# Design review: a nanobody against a Bacillota helix-turn-helix regulator

A lysine near the end of a helix is the most distinctive residue of this site, offering a positive charge, a long aliphatic stem and an accessible backbone beside a patch of leucines and alanines. The target is a helix-turn-helix transcriptional regulator from Bacillota, and the binder is a nanobody.

Target sequence: MKRLRLIKARKSRGWTQAQTADKLGITPSFYGMIEQGARNPRLPLALAMEALFGLPASELFPDLFFGNKPNVTLPSMGHDATDKHADALDATGTE

Starting nanobody: EVQLVESGGGVVQPGGSLRLSCVASRIDYSGLAIAWYRQTPGNQRDWLATIIGDFYRTYADSVKGRFTVSRDNAKNTVYLQMNSLRPEDTALYYCRDLLNDYWGQGTLVTVSS

Predicted complex (target, then binder):
């Protein structure tokens, strides 16, 4: 499900998905999947996105907070072995 | 108005270390988002590292393990610690304010063999 508030926040700043991904040091593909709700940021990236957009994670990723779900960094939130935060590391030179 | 000033560049031998500083004159102490880039003559600026908030840090593969970005909120300063420097690290180094898209003037790093 698309994260409409996140998409609106990016567009209100005049940023493309690619520009936003570049600012975060992740791939445009991974960023796009986050906006579509297909991938979830782990806690460090989620907090970086809060700082970048000036909005709380509960507004940026409401689907992660619906029904009292764990935060984005917990392994039990939906095991992500192949799609783990490593895609946040796919940006050239991520930690 | 935000102004960014890089400093700490200089000449160093291969294997040496330098610490670059990026100082912001008017950046709000919360939400500071800074990235480091470098540029060699005739090429585009290459992204090196991003720091957002207190603990989000990402690095380009070319510098991972050798460069570390950090911040001192009391001094409103972001640092780039560069270790194990190589001749190919010779470049003009810039910091960039990611929220307002301001760039500093750059500081020159020369690694002479």
């Amino acid at each position: 499900m698309k994260r409409l508030r996140l998409i609106k926040a990016r567009k209100s700043r005049g940023w493309t998905q690619a520009q936003t991904a570049d600012k975060l040091g992740i791939t445009p593909s991974f960023y796009g999947m986050i906006e579509q709700g297909a991938r979830n940021p782990r806690l460090p990236l989620a907090l970086a996105m809060e700082a970048l957009f000036g909005l709380p994670a509960s507004e940026l990723f409401p689907d992660l907070f619906f029904g009292n779900k764990p935060n984005v960094t917990l392994p039990s939130m939906g095991h992500d072995a192949t799609d783990k935060h490593a895609d946040a590391l796919d940006a050239t030179g991520t930690e | 108005e935000v102004q960014l000033v890089e400093s700490g560049g200089g000449v160093v031998q291969p294997g040496g270390s330098l610490r670059l500083s990026c100082v912001a004159s008017r950046i709000d102490y919360s939400g500071l988002a800074i990235a480091w880039y470098r540029q060699t003559p005739g090429n585009q600026r290459d992204w090196l590292a991003t720091i957002i908030g207190d603990f989000y840090r990402t690095y380009a593969d070319s510098v991972k393990g050798r460069f570390t970005v950090s911040r001192d909120n009391a001094k409103n300063t972001v640092y780039l610690q560069m270790n194990s420097l190589r001749p190919e690290d010779t470049a003009l180094y810039y910091c960039r304010d990611l929220l307002n898209d301001y760039w500093g003037q750059g500081t020159l790093v020369t690694v002479s063999s």

The structures and binding effects described here are a prediction model's presumably reasonable guesses, and none is measured. Numbering runs sequentially along each chain and follows no antibody scheme.

At the start, binder Thr50, Leu98 and Asp101 engage that lysine, target Lys23, while binder Ile52, Tyr56 and Leu99 cover the nonpolar patch. All substitutions are in the binder. Each variant is built on and compared with the baseline, the best design so far.

## CDR1 and the edge of CDR2

The first variant is L32A, at a CDR1 leucine with no steady target contact. It is predicted to be damaging and is dropped. No reliable pose emerges, and the contacts do not explain the loss.

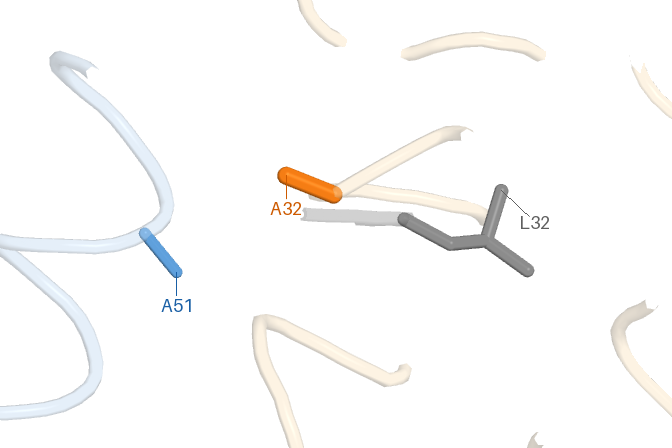
L32A near target Ala51, with the old side chain in gray, the new one in orange and the target in blue. Throughout, dashed lines are the polar contacts of just the one model drawn; the description keeps to bonds found in a majority of the models.

F55Y and T58N come together in CDR2, where Phe55 has no lasting contact and Thr58 only grazes target Leu24 and Gly25. Predicted affinity rises sharply, and both enter the baseline. In the shifted pose, Asn58 hydrogen-bonds to the backbone of target Leu24 and Gly25, while Tyr55 has no steady partner. The longer amide plausibly reaches backbone groups exposed where the helix ends, though neither substitution is tested alone.

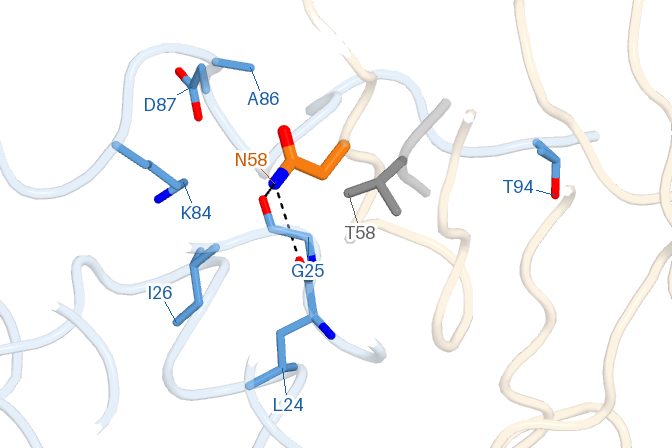
T58N with nearby target residues, including Leu24, Gly25 and Ile26.

Next come T50Q and R57F. Thr50 hydrogen-bonds to the backbone of target Lys23, and Arg57 brushes Asp90, Thr92 and Gly93 in the target's tail. The pair is expected to hurt and is not kept. Gln50 retains the bond and Phe57 has no steady contact, but the pose moves. Binder Ile52 gains packing on target Leu24, and binder Leu99 on target Trp15. Meanwhile, binder Tyr37 loses a hydrogen bond to target Asp22, and target Gly25 loses its packing with binder Trp47 and its bond to binder Asn58. Those losses may outweigh the gains.

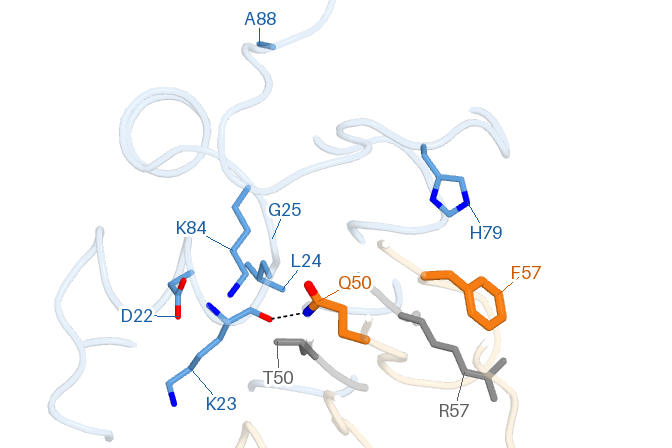
T50Q and R57F with target residues including Asp22, Lys23, Leu24 and Gly25.

L32A returns on this baseline, with Leu32 still lacking a steady partner. It is predicted to destabilize the complex greatly and is discarded. Ala32 makes no steady contact either, though the pose shifts and binder Tyr55 gains a hydrogen bond to the backbone of target Leu47. The leucine may act indirectly, by supporting the shape of CDR1.

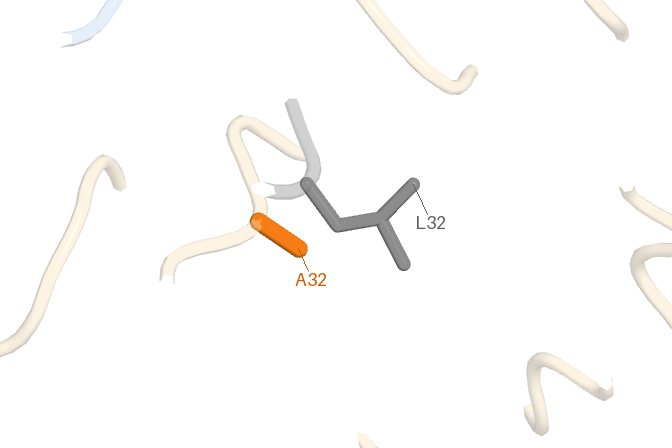
L32A, with no target residue close enough to be drawn.

## CDR2 against the helices

T50D and D54E replace the threonine bonded to the backbone of target Lys23 and an aspartate with no steady contact. Predicted affinity falls steeply, so the baseline stands. The variant cannot be placed with confidence. A carboxylate at position 50 would normally be unable to donate a hydrogen bond and would be costly to bury, but Glu54 may share the blame.

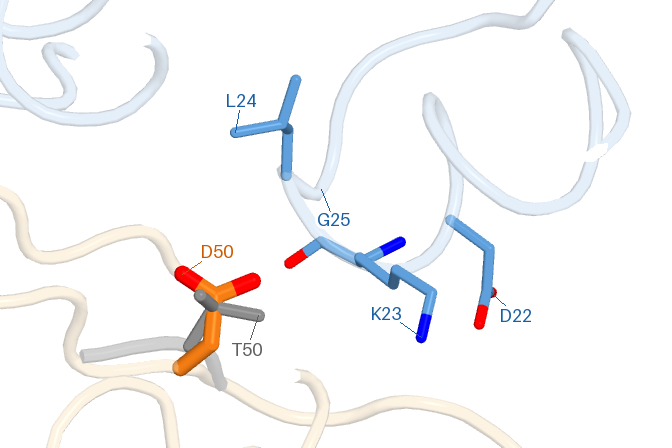
T50D laid onto the earlier pose, beside target Asp22, Lys23, Leu24 and Gly25.

I52S changes an isoleucine that rests against target Ala48. The substitution is predicted to be very damaging and is left behind. No dependable pose remains, probably because a small polar serine cannot cover the alanine's methyl group as a branched hydrocarbon does.

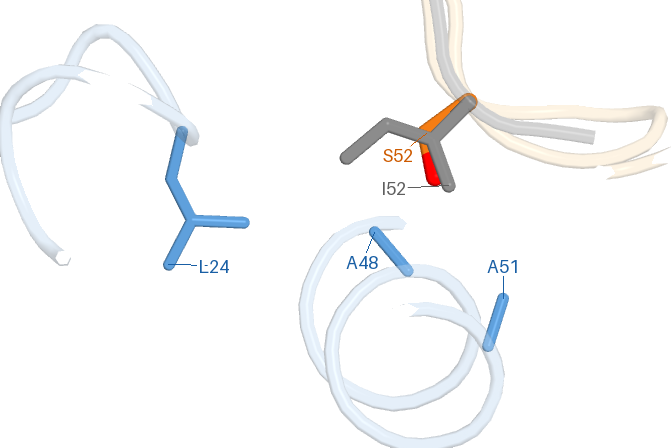
I52S laid onto the earlier pose, near target Leu24, Ala48 and Ala51.

## CDR1 away from the contact surface

Y29F removes the hydroxyl from a tyrosine with no steady target contact. This is predicted to be advantageous, and Phe29 joins the baseline. The pose shifts, but the new ring also lacks a target partner, so direct contacts do not explain the gain. The loop may settle differently around a less polar ring.

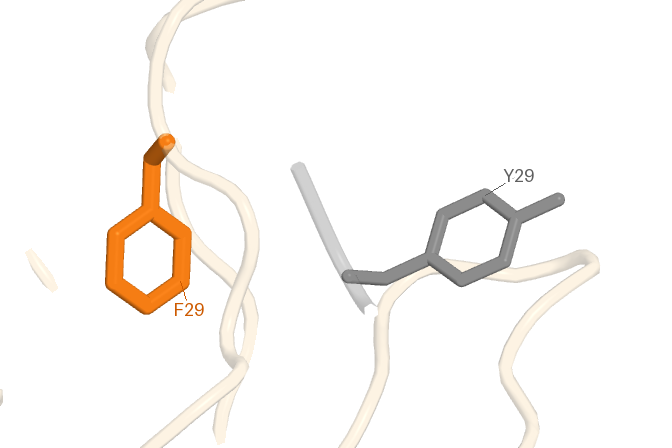
Y29F with the old binder laid onto the new pose and no target residue near enough to draw.

## CDR2 and CDR3 across the lysine and the nonpolar patch

One variant combines T50Y, I52V, R57S and L98E. Thr50 bonds to the backbone of target Lys23, Ile52 covers target Ala48, and Arg57 now skims target Ala91. Leu98 lies against target Lys23 and hydrogen-bonds to it through its own backbone. The set is expected to hurt badly and is rejected. With no trustworthy pose, crowding by Tyr50 and reduced packing by Val52 and Glu98 are only candidate causes. Placing an acid near the lysine does not rescue this combination.

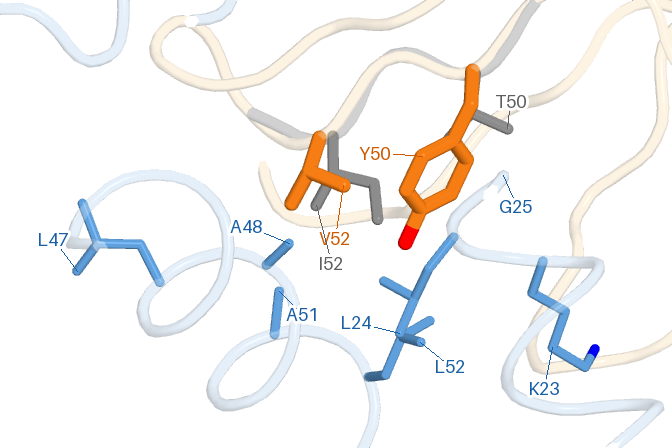
T50Y and I52V laid onto the earlier pose, with target residues including Lys23, Leu24 and Ala48.

D54N, Y55M, L98I and L99F also span both loops. Asp54 has no steady partner, while Tyr55, Leu98 and Leu99 sit against target Leu47, Lys23 and Leu52, respectively. Predicted affinity falls a long way, and none is kept. The binding mode becomes uncertain. The replacements at the packing positions are all hydrophobic, which suggests that shape matters as well as nonpolar character.

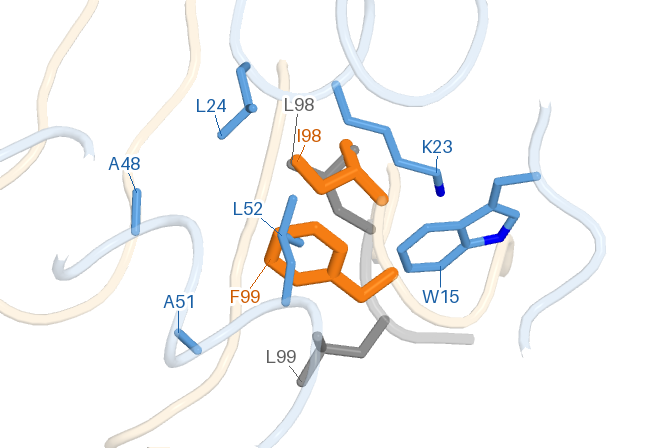
L99F and L98I laid onto the earlier pose, with target residues including Trp15, Lys23 and Leu52.

Y55T, Y56R, R57G and Y59I rewrite a stretch of CDR2. Tyr56 nestles among target Leu24, Pro44, Leu45 and Ala48 and hydrogen-bonds to the backbone of that Leu24. Tyr55 meets target Leu47, Arg57 grazes target Ala91, and Tyr59 has no steady contact. The variant is predicted to destabilize the complex severely and is set aside. It has no convincing pose. Arginine probably suits the nonpolar patch poorly, and glycine may loosen the loop.

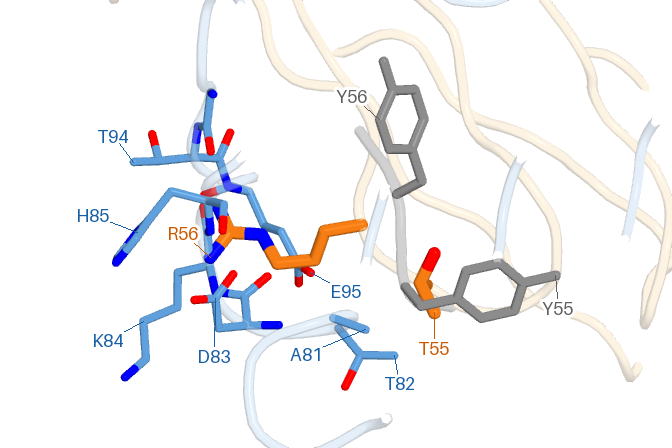
Y56R and Y55T laid onto the earlier pose, with target Ala81 to His85 and Gly93 to Glu95.

D54S alone alters the aspartate that has no lasting target contact. It is predicted to be tolerated, with no clear gain, so the baseline keeps Asp54. Ser54 is equally unengaged, suggesting that the interface does not need this charge.

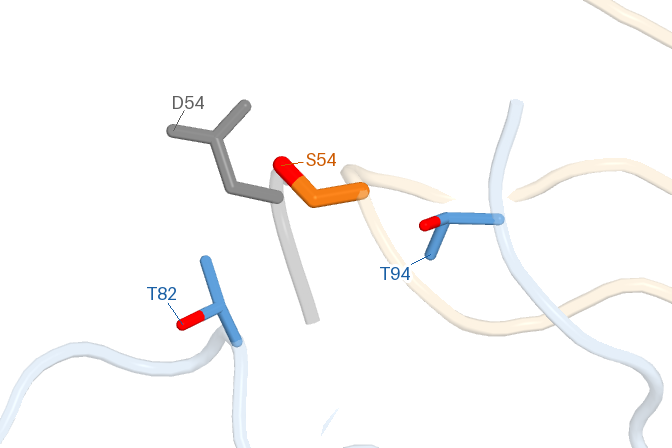
D54S near target Thr82 and Thr94.

T50N, Y56F, L98R and D101S change the tyrosine on the nonpolar patch and the partners of target Lys23, including Asp101, which forms a salt bridge with it. Together they are predicted to be highly damaging and are dropped. No pose is reliable. Losing the tyrosine hydroxyl and the salt bridge could each contribute, as could bringing a positive charge next to the lysine.

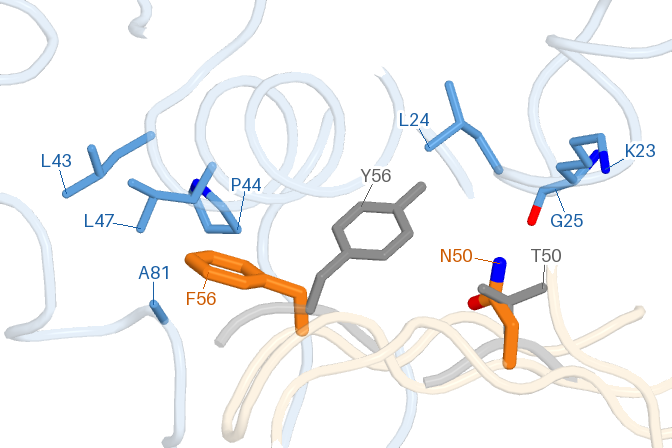
Y56F and T50N laid onto the earlier pose, with target residues including Lys23, Leu24 and Pro44.

L99I swaps the leucine lying against target Leu52 for its isomer. Predicted affinity holds about level, and Leu99 stays in the baseline. Ile99 meets the same target leucine, so either branching pattern appears to serve.

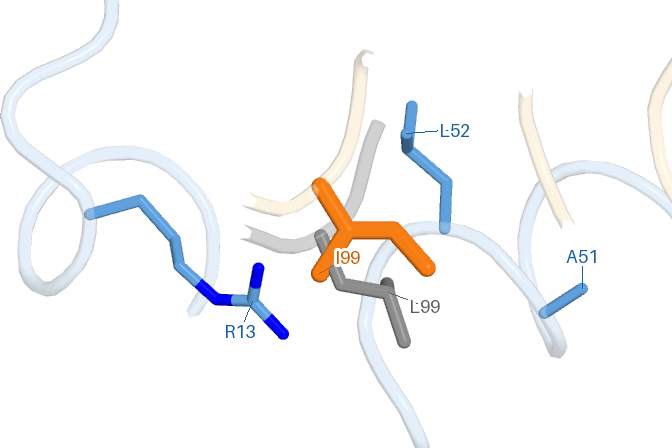
L99I beside target Arg13, Ala51 and Leu52.

## The nonpolar patch and the CDR1 flank

L32A is now made alongside Phe29, in a baseline where Leu32 lightly touches target Ala51. It is expected to hurt greatly and is not adopted. The complex has no well-defined pose. So light a contact hardly explains so large a loss, and the penalty in three backgrounds again suggests a role in shaping the loop.

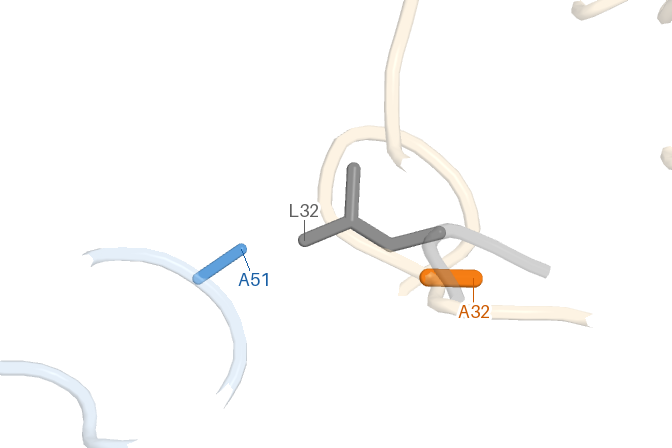
L32A laid onto the earlier pose, next to target Ala51.

Y56L and R57L replace the tyrosine that bonds to target Leu24 and covers the patch, along with the arginine that brushes target Ala91. Predicted affinity falls sharply, leaving the baseline unchanged. The pose is uncertain, but leucine offers neither a broad ring nor a hydroxyl, so hydrophobicity alone may be insufficient at position 56. The effect of Leu57 cannot be separated.

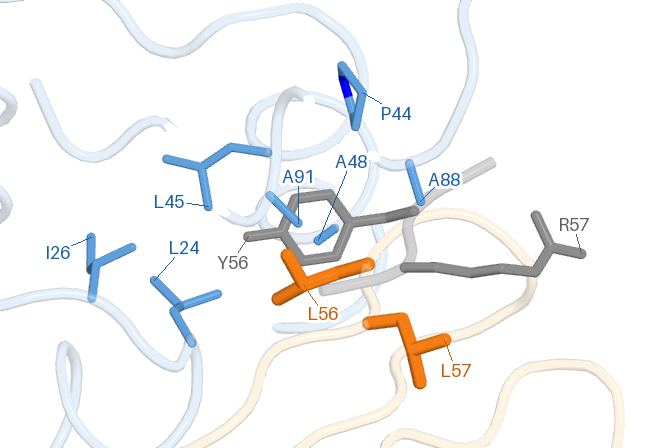
Y56L and R57L with target residues including Leu24, Pro44, Leu45, Ala48 and Ala91.

S30K puts a long, charged side chain in place of a CDR1 serine with no steady contact. It is predicted to destabilize the complex, and the baseline is retained. The pose shifts without Lys30 finding a partner, so the contacts leave the loss unexplained.

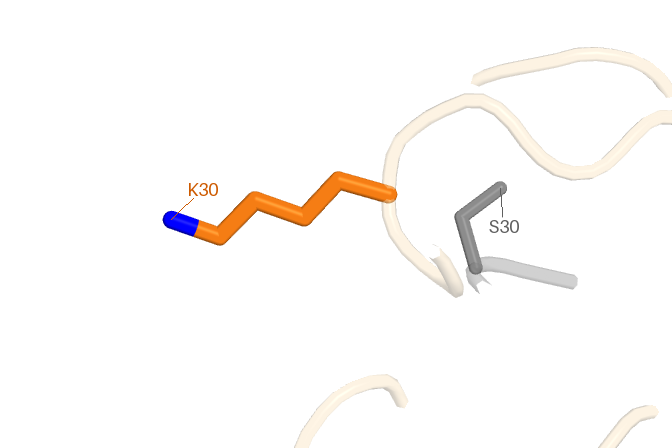
S30K with the old binder laid onto the new pose and no target residue within drawing range.

S30K and L99I then appear with G31L and I34V. Of the old residues, only Leu99 has a steady contact, with target Leu52. The combination is predicted to stabilize the complex greatly, and all four substitutions enter the baseline. In the shifted pose, Ile99 keeps that packing and gains a backbone hydrogen bond to target Arg13, while Lys30, Leu31 and Val34 have no steady target partners. Since S30K alone is expected to hurt and L99I alone appears neutral, the gain probably involves Leu31, Val34 or cooperation within the set, perhaps through repacking of the binder.

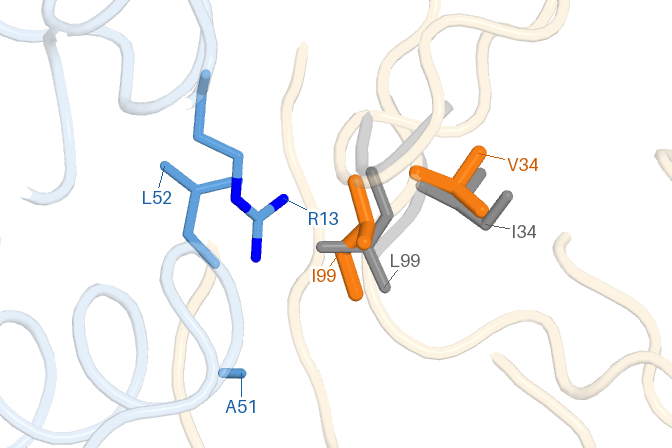
L99I and I34V with target Arg13, Ala51 and Leu52.

## The CDR3 salt bridge and the CDR2 face

D101W replaces the aspartate that pairs with target Lys23 and now also hydrogen-bonds to target Trp15. It is predicted to be severely damaging, so Asp101 stays. No credible pose is found. The bulky, neutral indole cannot balance the lysine's charge and may also crowd the site.

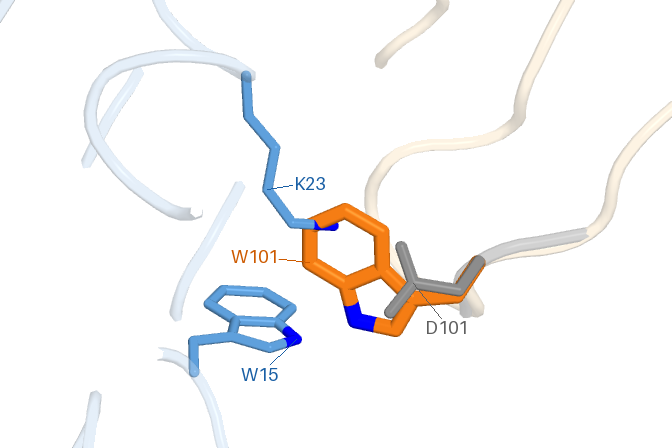
D101W laid onto the earlier pose, beside target Trp15 and Lys23.

T50N, I52P, Y56R and R57D alter the threonine bonded to target Lys23, the isoleucine on target Ala48, the tyrosine on the patch and an arginine now without steady contact. The variant is expected to hurt considerably and is discarded. Its placement is unresolved. Proline may distort CDR2 and Arg56 would bring charge to a nonpolar surface, but no single cause is isolated.

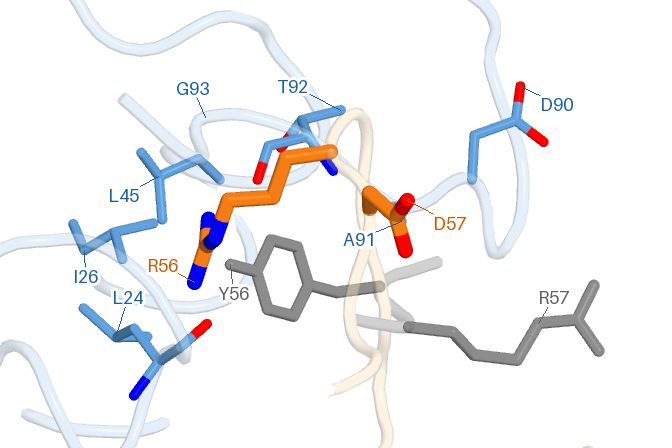
Y56R and R57D laid onto the earlier pose, with target residues including Leu24, Ile26, Leu45 and Ala91.

## The whole interface

The best design carries Y29F, S30K, G31L, I34V, F55Y, T58N and L99I. Its predicted affinity is far above that of the start, and its interface is modelled with confidence.

Final nanobody: EVQLVESGGGVVQPGGSLRLSCVASRIDFKLLAVAWYRQTPGNQRDWLATIIGDYYRNYADSVKGRFTVSRDNAKNTVYLQMNSLRPEDTALYYCRDLINDYWGQGTLVTVSS

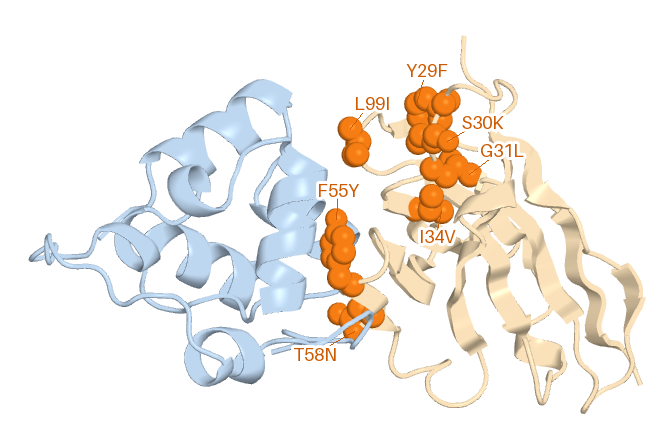
The final complex, with the target in pale blue, the binder in pale orange and the side chains that differ from the start as orange spheres.

The predictions favor a binder that surrounds target Lys23 and the backbone just beyond it. An acid at binder position 101 pairs with the lysine and bonds to target Trp15, while binder Leu98 lies against the lysine. Compact, neutral polar side chains, binder Thr50 and Asn58, bond to the target backbone from Lys23 to Gly25. Around them, binder Trp47 covers target Gly25, and binder Tyr37 and Arg96 engage target Asp22, although the arginine also sits near the lysine's like charge.

On the nonpolar patch, the favored arrangement has binder Tyr56 supplying both packing and a hydrogen bond, Ile52 against target Ala48, Tyr55 against target Leu47, and leucine or isoleucine at 99 against target Leu52. In CDR1, the predictions favor Leu32, which ends up against target Ala51, and Phe29, despite its lack of direct contact. Lys30, Leu31 and Val34 are supported only as a group with Ile99. Position 54 tolerates serine.

The clearest things to avoid are alanine at 32, serine at 52 and tryptophan at 101, each predicted to be damaging alone, as is lysine at 30 without its accompanying substitutions. Every variant that replaces Thr50, Tyr56 or Leu98 also loses predicted affinity, though always alongside other changes, so keeping them is the cautious choice.